Researcher: The target is glutathione-disulfide reductase, possibly just one domain of it. What is the site like?

Modeller: It spans a helical patch, a largely hydrophobic sheet and loops rich in charged residues. All structures and outcomes here are computed predictions, not measurements.

Researcher: The target sequence is: MLWQVALAEGHALADTLYNNLPRTADHTNVPSAVFTSPPVSCVGYTETQARQVYGEIDVYVSKFTPLRHTLSKRDEKTFMKLIVDRKTDRVVGAHMVGADAPEIIQGVAIAVKCGATKKQFDSTVGIHPSAAEEFVTMRTKRE

The starting 74-residue minibinder is: SADEEDRARLAFFRNILELLLEAFEYGVIRPAPEVTSEEGRERARDLGRRFERSIALFRRLVEAVEARLAARRQ

Structure prediction before any mutation:
Amino acid sequence: MLWQVALAEGHALADTLYNNLPRTADHTNVPSAVFTSPPVSCVGYTETQARQVYGEIDVYVSKFTPLRHTLSKRDEKTFMKLIVDRKTDRVVGAHMVGADAPEIIQGVAIAVKCGATKKQFDSTVGIHPSAAEEFVTMRTKRE
Amino acid sequence: SADEEDRARLAFFRNILELLLEAFEYGVIRPAPEVTSEEGRERARDLGRRFERSIALFRRLVEAVEARLAARRQ
């Protein structure tokens, strides 16, 4: 009984969450956000999808406390991930967990859609201080 | 089709779950070593609870869509 009730609740919630997202034939170029606490947002390929499509990829990750959180006494860390096609240097996926994730990923999504490279990301002067500048200063490969 | 939509939902929910788990494992809920106040530690515990609730939610969503897909194969 409890399983069947939980299952029905899961179906309704899944349909509600999914139906509030943009629908396109090309899901990899559609930025998305989930307003959990903390929020999650992404654009482009997942790591698994990118390995299937491109083969060799580089995965960059970062964990940090945005400066404005320390000033506001919110000690919440942010997680960021960039997925790069090693052959072309294109950033093919960008993922974020943390405050402001939807707003920051919305801007990054334009660059991903336009085919920006990791080199172009790295050559962009970051706005300091901002959480978003981390996307143009990531140097740590996870693999 | 309904199956295509559920497969898209499943892929999306699995990706969100994976990101939450990866962030959790990287220690985003762990306070910096310089944070020694009880207020700072309380905020870290609150963040941990919020992560755990979000992870549990997305596990339930994945399971629900998996069950719906399985039921259609019967």

Take F12M/R68T. In the binder's first helix, F12 touches target L21, S32 and V34; in its second, R68 meets target H11 and D15. Real talk, is this bad news for binding?

Modeller: Yes, predicted binding suffers greatly. The candidate cannot be placed reliably, so losing the ring or the D15 salt bridge could be responsible.

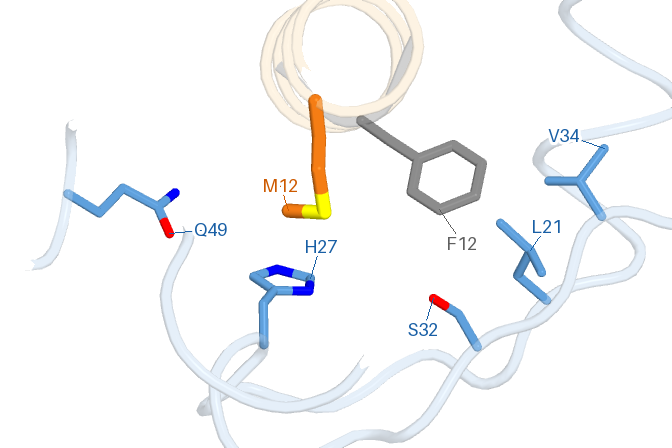
F12M overlaid on the earlier pose, with the old side chain gray, the new orange, and target L21, H27, S32, V34 and Q49 blue. Here and below, any dashes link polar atoms that lie close in one sampled model; the text follows the consensus of the predictions, so the two can differ.

Researcher: Does L20Y/V65T sacrifice binding strength? First-helix L20 touches target V40, while second-helix V65 grazes target H11 and A14.

Modeller: No, predicted strength improves, and this becomes the parent sequence. Y20 hydrogen-bonds to target T36 and the P38 backbone while resting against P38, V40 and V97. Binder T65 has no steady contact, so the tyrosine's longer reach is the likelier cause.

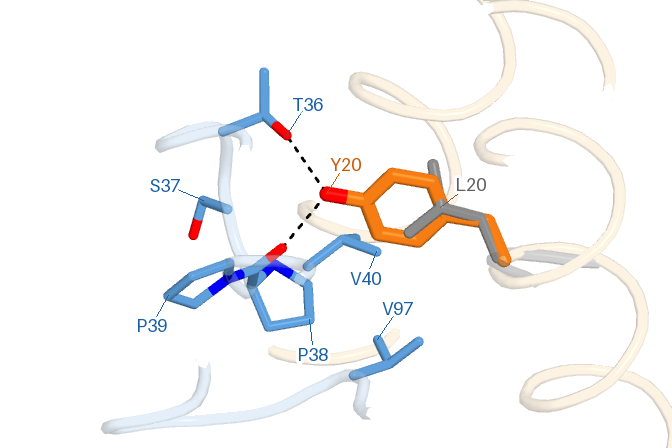
L20Y beside target T36, P38, V40 and V97.

Researcher: Would you expect Y20F/L61R to help engagement? Binder Y20 makes those hydrogen bonds, and L61 lies against target L13 and A14.

Modeller: No, it should hinder engagement. The pose shifts, F20 lacks the hydrogen bonds, and R61 trades hydrophobic contact for a bond to target H11's backbone. Either loss could matter.

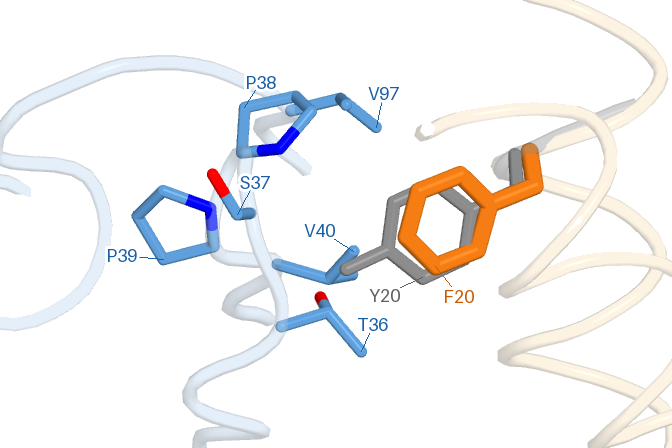
Y20F beside target T36, P38, V40 and V97.

Researcher: Would you expect F12L/V35A to destabilise the complex? F12 touches target L21 and V34, and binder loop residue V35 touches target D75.

Modeller: Yes, the predicted destabilisation is large. L12 keeps only target L21, and A35 has no steady partner. As with methionine, leucine may replace the broad ring poorly.

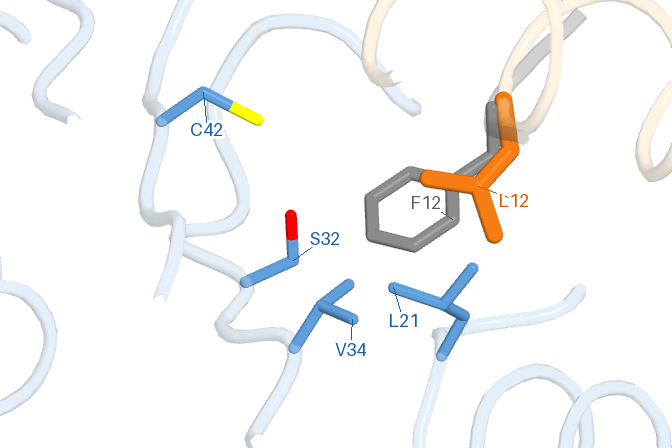
F12L beside target L21, S32, V34 and C42.

Researcher: Is A44G/L47V bad news? In the second helix, A44 has no steady partner, while L47 touches target P38 and E76.

Modeller: Yes, modelled binding suffers. V47 retains only target E76, and G44 gains nothing. Valine's shorter reach may hurt, and both new residues favor helices less.

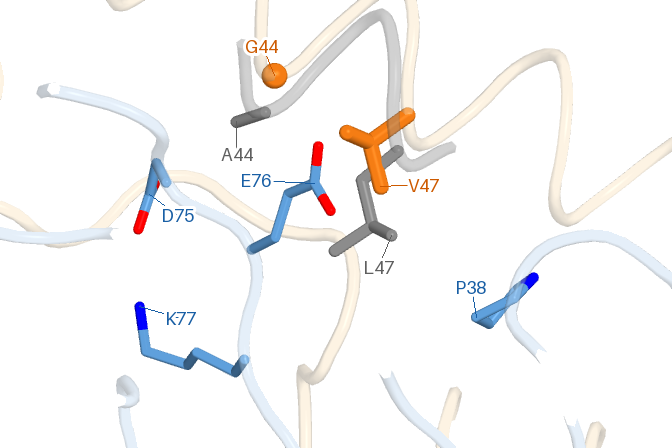
L47V and A44G with target P38, D75, E76 and K77.

Researcher: Does R9F/R68S sacrifice strength? Both arginines pair with target D15, and R9 also touches target Y18 and sits near R23.

Modeller: Yes, much predicted strength is sacrificed. F9 meets target W3 and L21, and S68 meets target L2. These contacts apparently cannot replace the salt bridges.

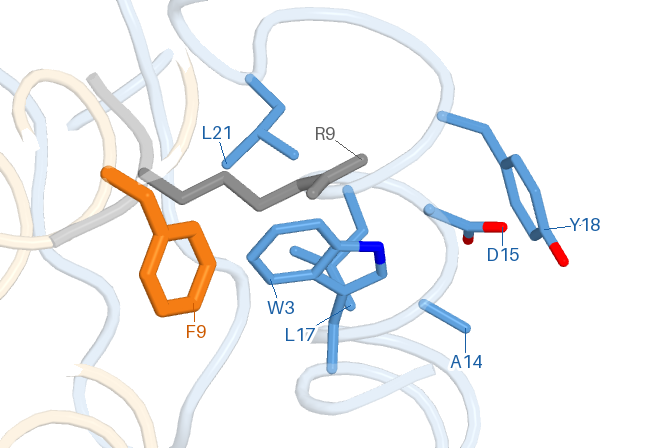
R9F beside target W3, D15, Y18 and L21.

Researcher: Should E22A/V28M help engagement? In the first helix, E22 forms salt bridges with target K81 and R142, and V28 touches target K63, K77 and F79.

Modeller: No, it is expected to hinder engagement greatly. M28 adds target T78 and V97, but A22 keeps only target F79. The lost charge pairing probably outweighs the extra packing.

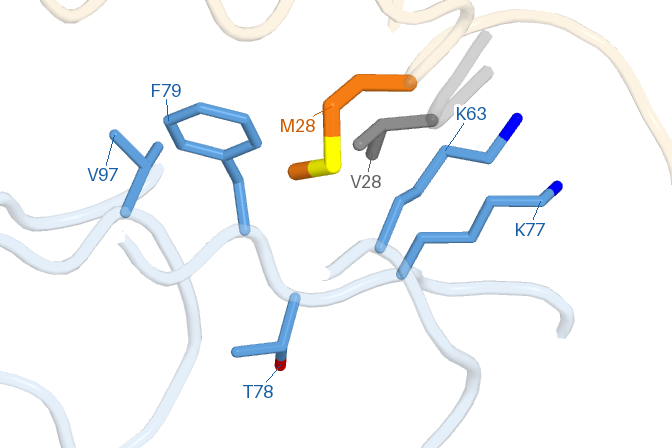
V28M beside target K63, K77, T78, F79 and V97.

Researcher: Would A23I/R68D destabilise the complex? A23 sits against target F79 and V97, and R68 pairs with target D15.

Modeller: Yes, severely, in the prediction. The pose shifts, I23 meets target K77, T78 and F79, and D68 only brushes target M1. Crowding by isoleucine or the charge reversal could explain it.

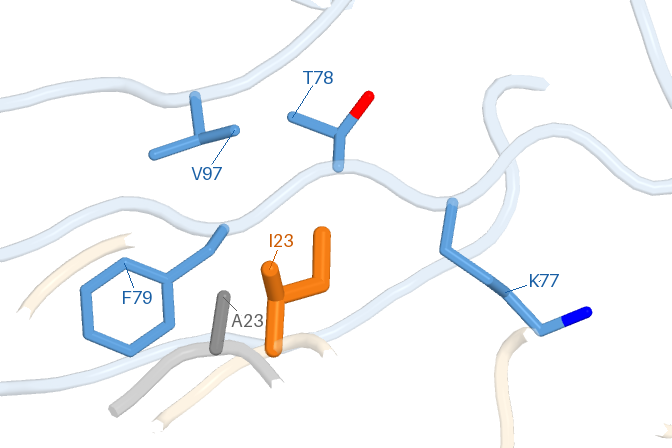
A23I beside target K77, T78, F79 and V97.

Researcher: Real talk, is Y20L/E52R bad news? Y20 bonds to target T36 and P38; binder E52 has no regular partner.

Modeller: Yes, predicted binding suffers. L20 reaches only target V40, and R52 finds no steady contact, which suggests the tyrosine's contacts are missed here.

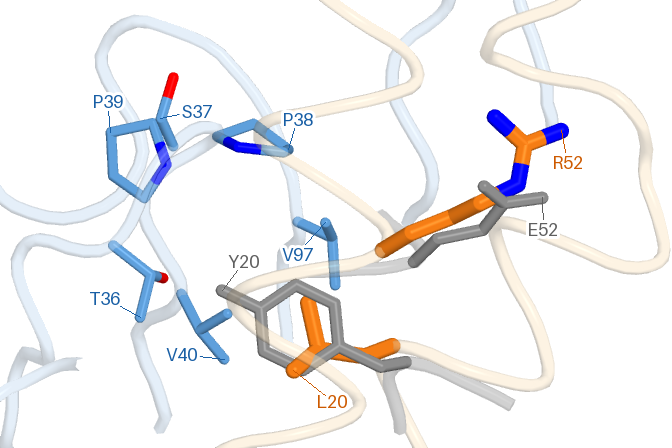
Y20L and E52R with target T36, P38, V40 and V97.

Researcher: Does S54L/R68N sacrifice strength? Second-helix S54 hydrogen-bonds to target S37's backbone, and R68 pairs with target D15.

Modeller: Yes, computed strength falls. L54 touches target L7 and T36, while N68 holds nothing steadily. The new packing may not repay the lost polar bonds.

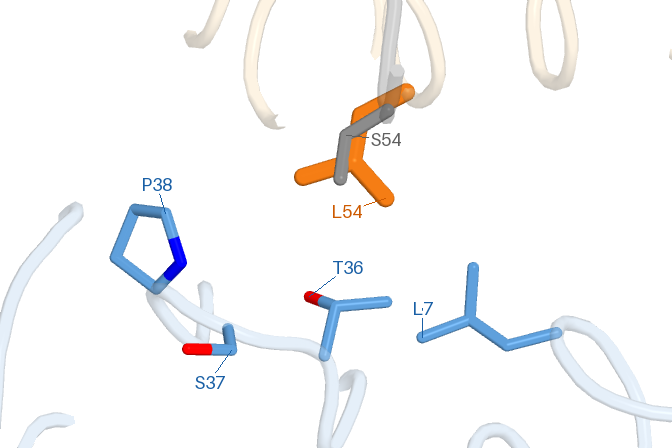
S54L beside target L7, T36, S37 and P38.

Researcher: Would you expect Y26K/F51M to help? First-helix Y26 lies across target V61, S62, K63 and F79; second-helix F51 covers target P38 and V97.

Modeller: No, it should hinder engagement. K26 has no lasting contact, and M51 keeps only target P38. Aromatic rings probably cover this hydrophobic surface better.

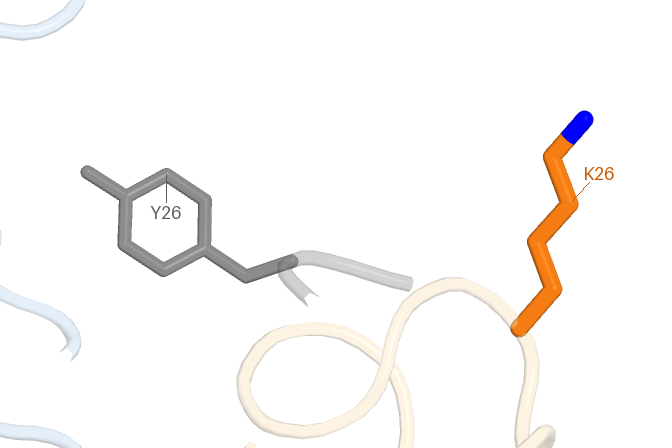
Y26K, with the old binder overlaid on the new pose and no target residue near enough to draw.

Researcher: Would R50N/R68S destabilise the complex? R50 hydrogen-bonds to target S37 and pairs with E76, while binder R68 pairs with target D15.

Modeller: Yes, the modelled complex is less stable. N50 preserves the bond to target S37, but S68 has no steady partner. Both salt bridges disappear, a plausible cause.

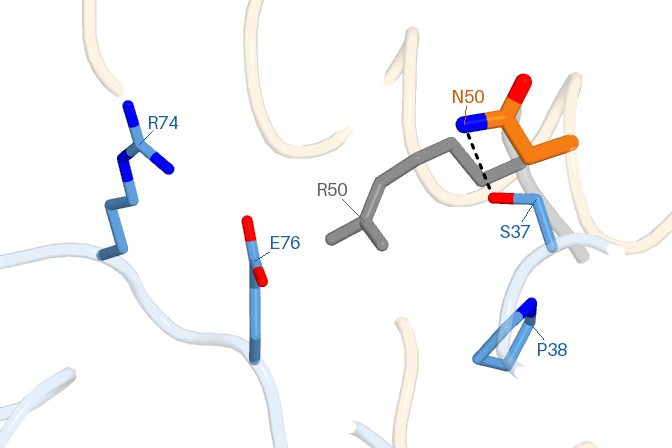
R50N beside target S37, P38, R74 and E76.

Researcher: Is E22K/F51M bad news for binding? E22 pairs with target K81 and R142, and F51 covers target P38 and V97.

Modeller: Yes, predicted binding suffers badly, and no reliable placement emerges. Lysine facing those positive residues probably repels them, though F51M may contribute.

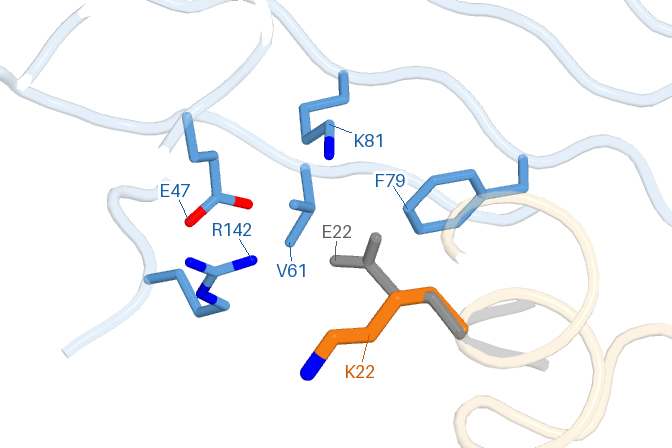
E22K with target E47, F79, K81 and R142.

Researcher: Does L19S/R43Y sacrifice strength? First-helix L19 touches target H95, and second-helix R43 rests against the like-charged target R74.

Modeller: Yes, predicted strength drops sharply. Y43 keeps target R74 and hydrogen-bonds to E76, but binder S19 merely skims target V40, H95 and V97. Serine seems too small and polar for that patch.

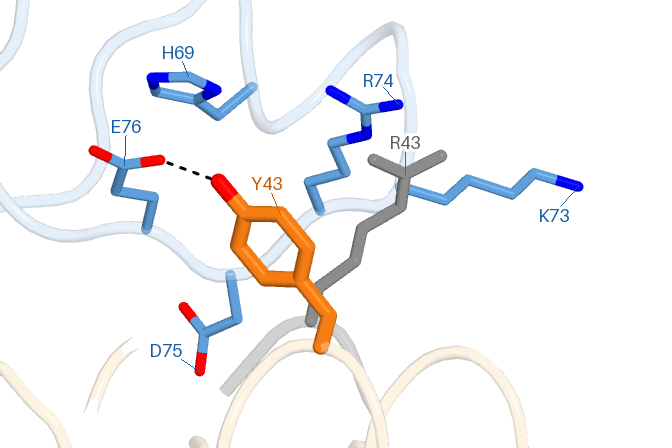
R43Y beside target K73, R74, D75 and E76.

Researcher: Should Y20D/L47N help engagement? Y20 contacts target T36, P38, V40 and V97, and L47 touches target P38 and E76.

Modeller: No, the prediction is far poorer engagement. D20 only grazes target V40, and N47 loses steady contact. Short polar side chains probably fit poorly around the target's proline and valines.

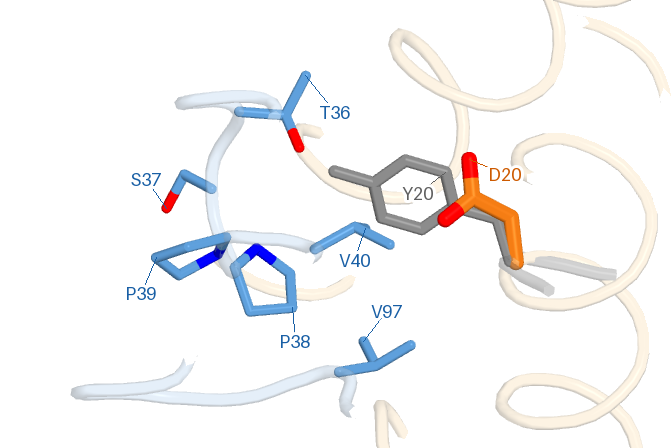
Y20D beside target T36, P38, V40 and V97.

Researcher: Would A32E/R43E destabilise the complex? In the binder's loop, A32's backbone bonds to target D75; R43 sits against target R74.

Modeller: No, predicted stability stays about the same, so neither substitution is kept. E32 forms a salt bridge with target K77, and E43 with target R74. The contacts don't explain why this brings no gain.

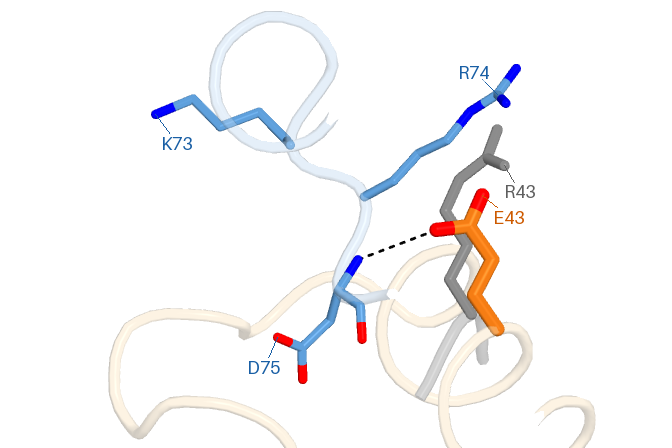
R43E beside target K73, R74 and D75.

Researcher: Real talk, is E5D/G27L bad news? Near opposite ends of the first helix, E5 pairs with target R23, and G27 scarcely reaches target K63 and K77.

Modeller: No, good news: predicted binding rises, and this becomes the parent sequence. D5 keeps the salt bridge, while L27 settles against target K63, K77, T78 and F79. Filling that space probably helps, although neither substitution appears alone.

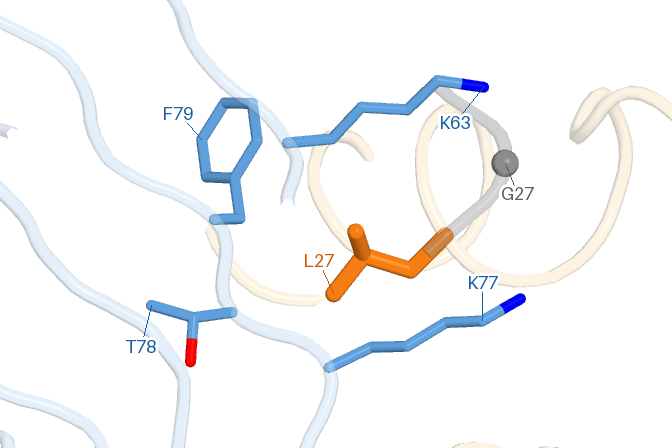
G27L beside target K63, K77, T78 and F79.

Researcher: Does N15Q/Y20L sacrifice strength? First-helix N15 touches target T46, and Y20 still bonds to target T36 and P38.

Modeller: No, predicted strength is roughly preserved, and the parent sequence stays. Q15 keeps target T46, while L20 touches only target V40. The contacts don't explain the contrast with Y20L/E52R; tyrosine's advantage may depend on the surrounding sequence.

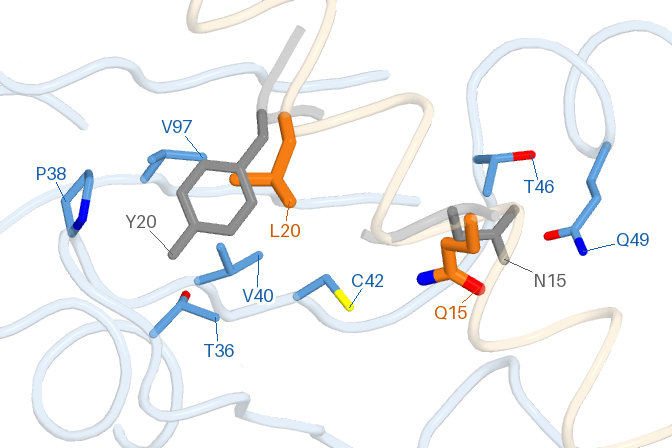
Y20L and N15Q with target T36, P38, V40 and T46.

Researcher: Would you expect R50T/L57V to help? R50 hydrogen-bonds to target S37 and the D75 backbone, and binder L57 touches target L13.

Modeller: No, it should hinder engagement. T50 touches target S37 without either hydrogen bond, and V57 loses steady contact. Both may be too short.

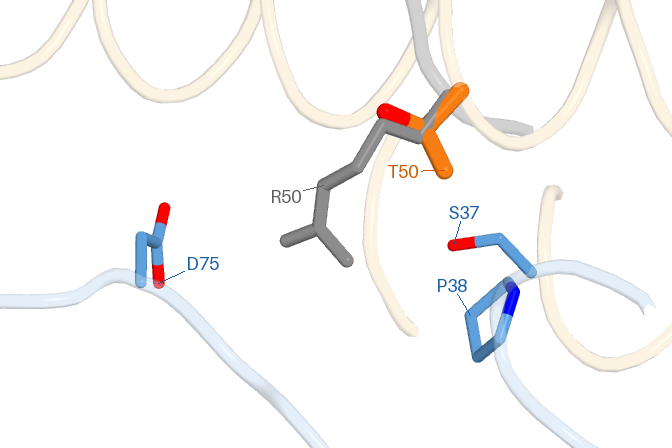
R50T beside target S37, P38 and D75.

Researcher: Which candidate is best overall?

Modeller: The one carrying E5D/L20Y/G27L/V65T, predicted to be far better than the start, with a confidently modelled interface: SADEDDRARLAFFRNILELYLEAFEYLVIRPAPEVTSEEGRERARDLGRRFERSIALFRRLVEATEARLAARRQ

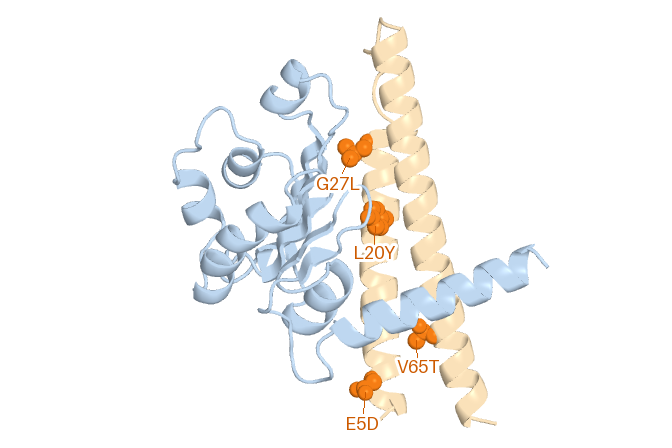
The final complex, with the target pale blue, the binder pale orange and side chains changed from the start as orange spheres.

Researcher: What does this target want from a binder?

Modeller: The predictions favor a hydrophobic face on the first helix: aromatic F12 against target L21 and V34, with L19, small A23, aromatic Y26 and L27 around target F79. At binder position 20 they favor tyrosine, bonding to target T36 and P38, though leucine can suffice. Acidic E22 complements target K81 and R142.

On the second helix, they favor hydrophobic L47, F51, L57 and L61, with R50 and S54 hydrogen-bonding to target S37. Every candidate replacing binder R68 fares worse, although it has no steady contact in the final complex.

They disfavor removing or reversing the charge at binder position 22, short polar residues at 19, 20 or 47, and losing the rings at 12, 26 or 51. Extra salt bridges to the target's charged loop bring no clear gain. Because the substitutions come in pairs, each single-position preference remains an inference.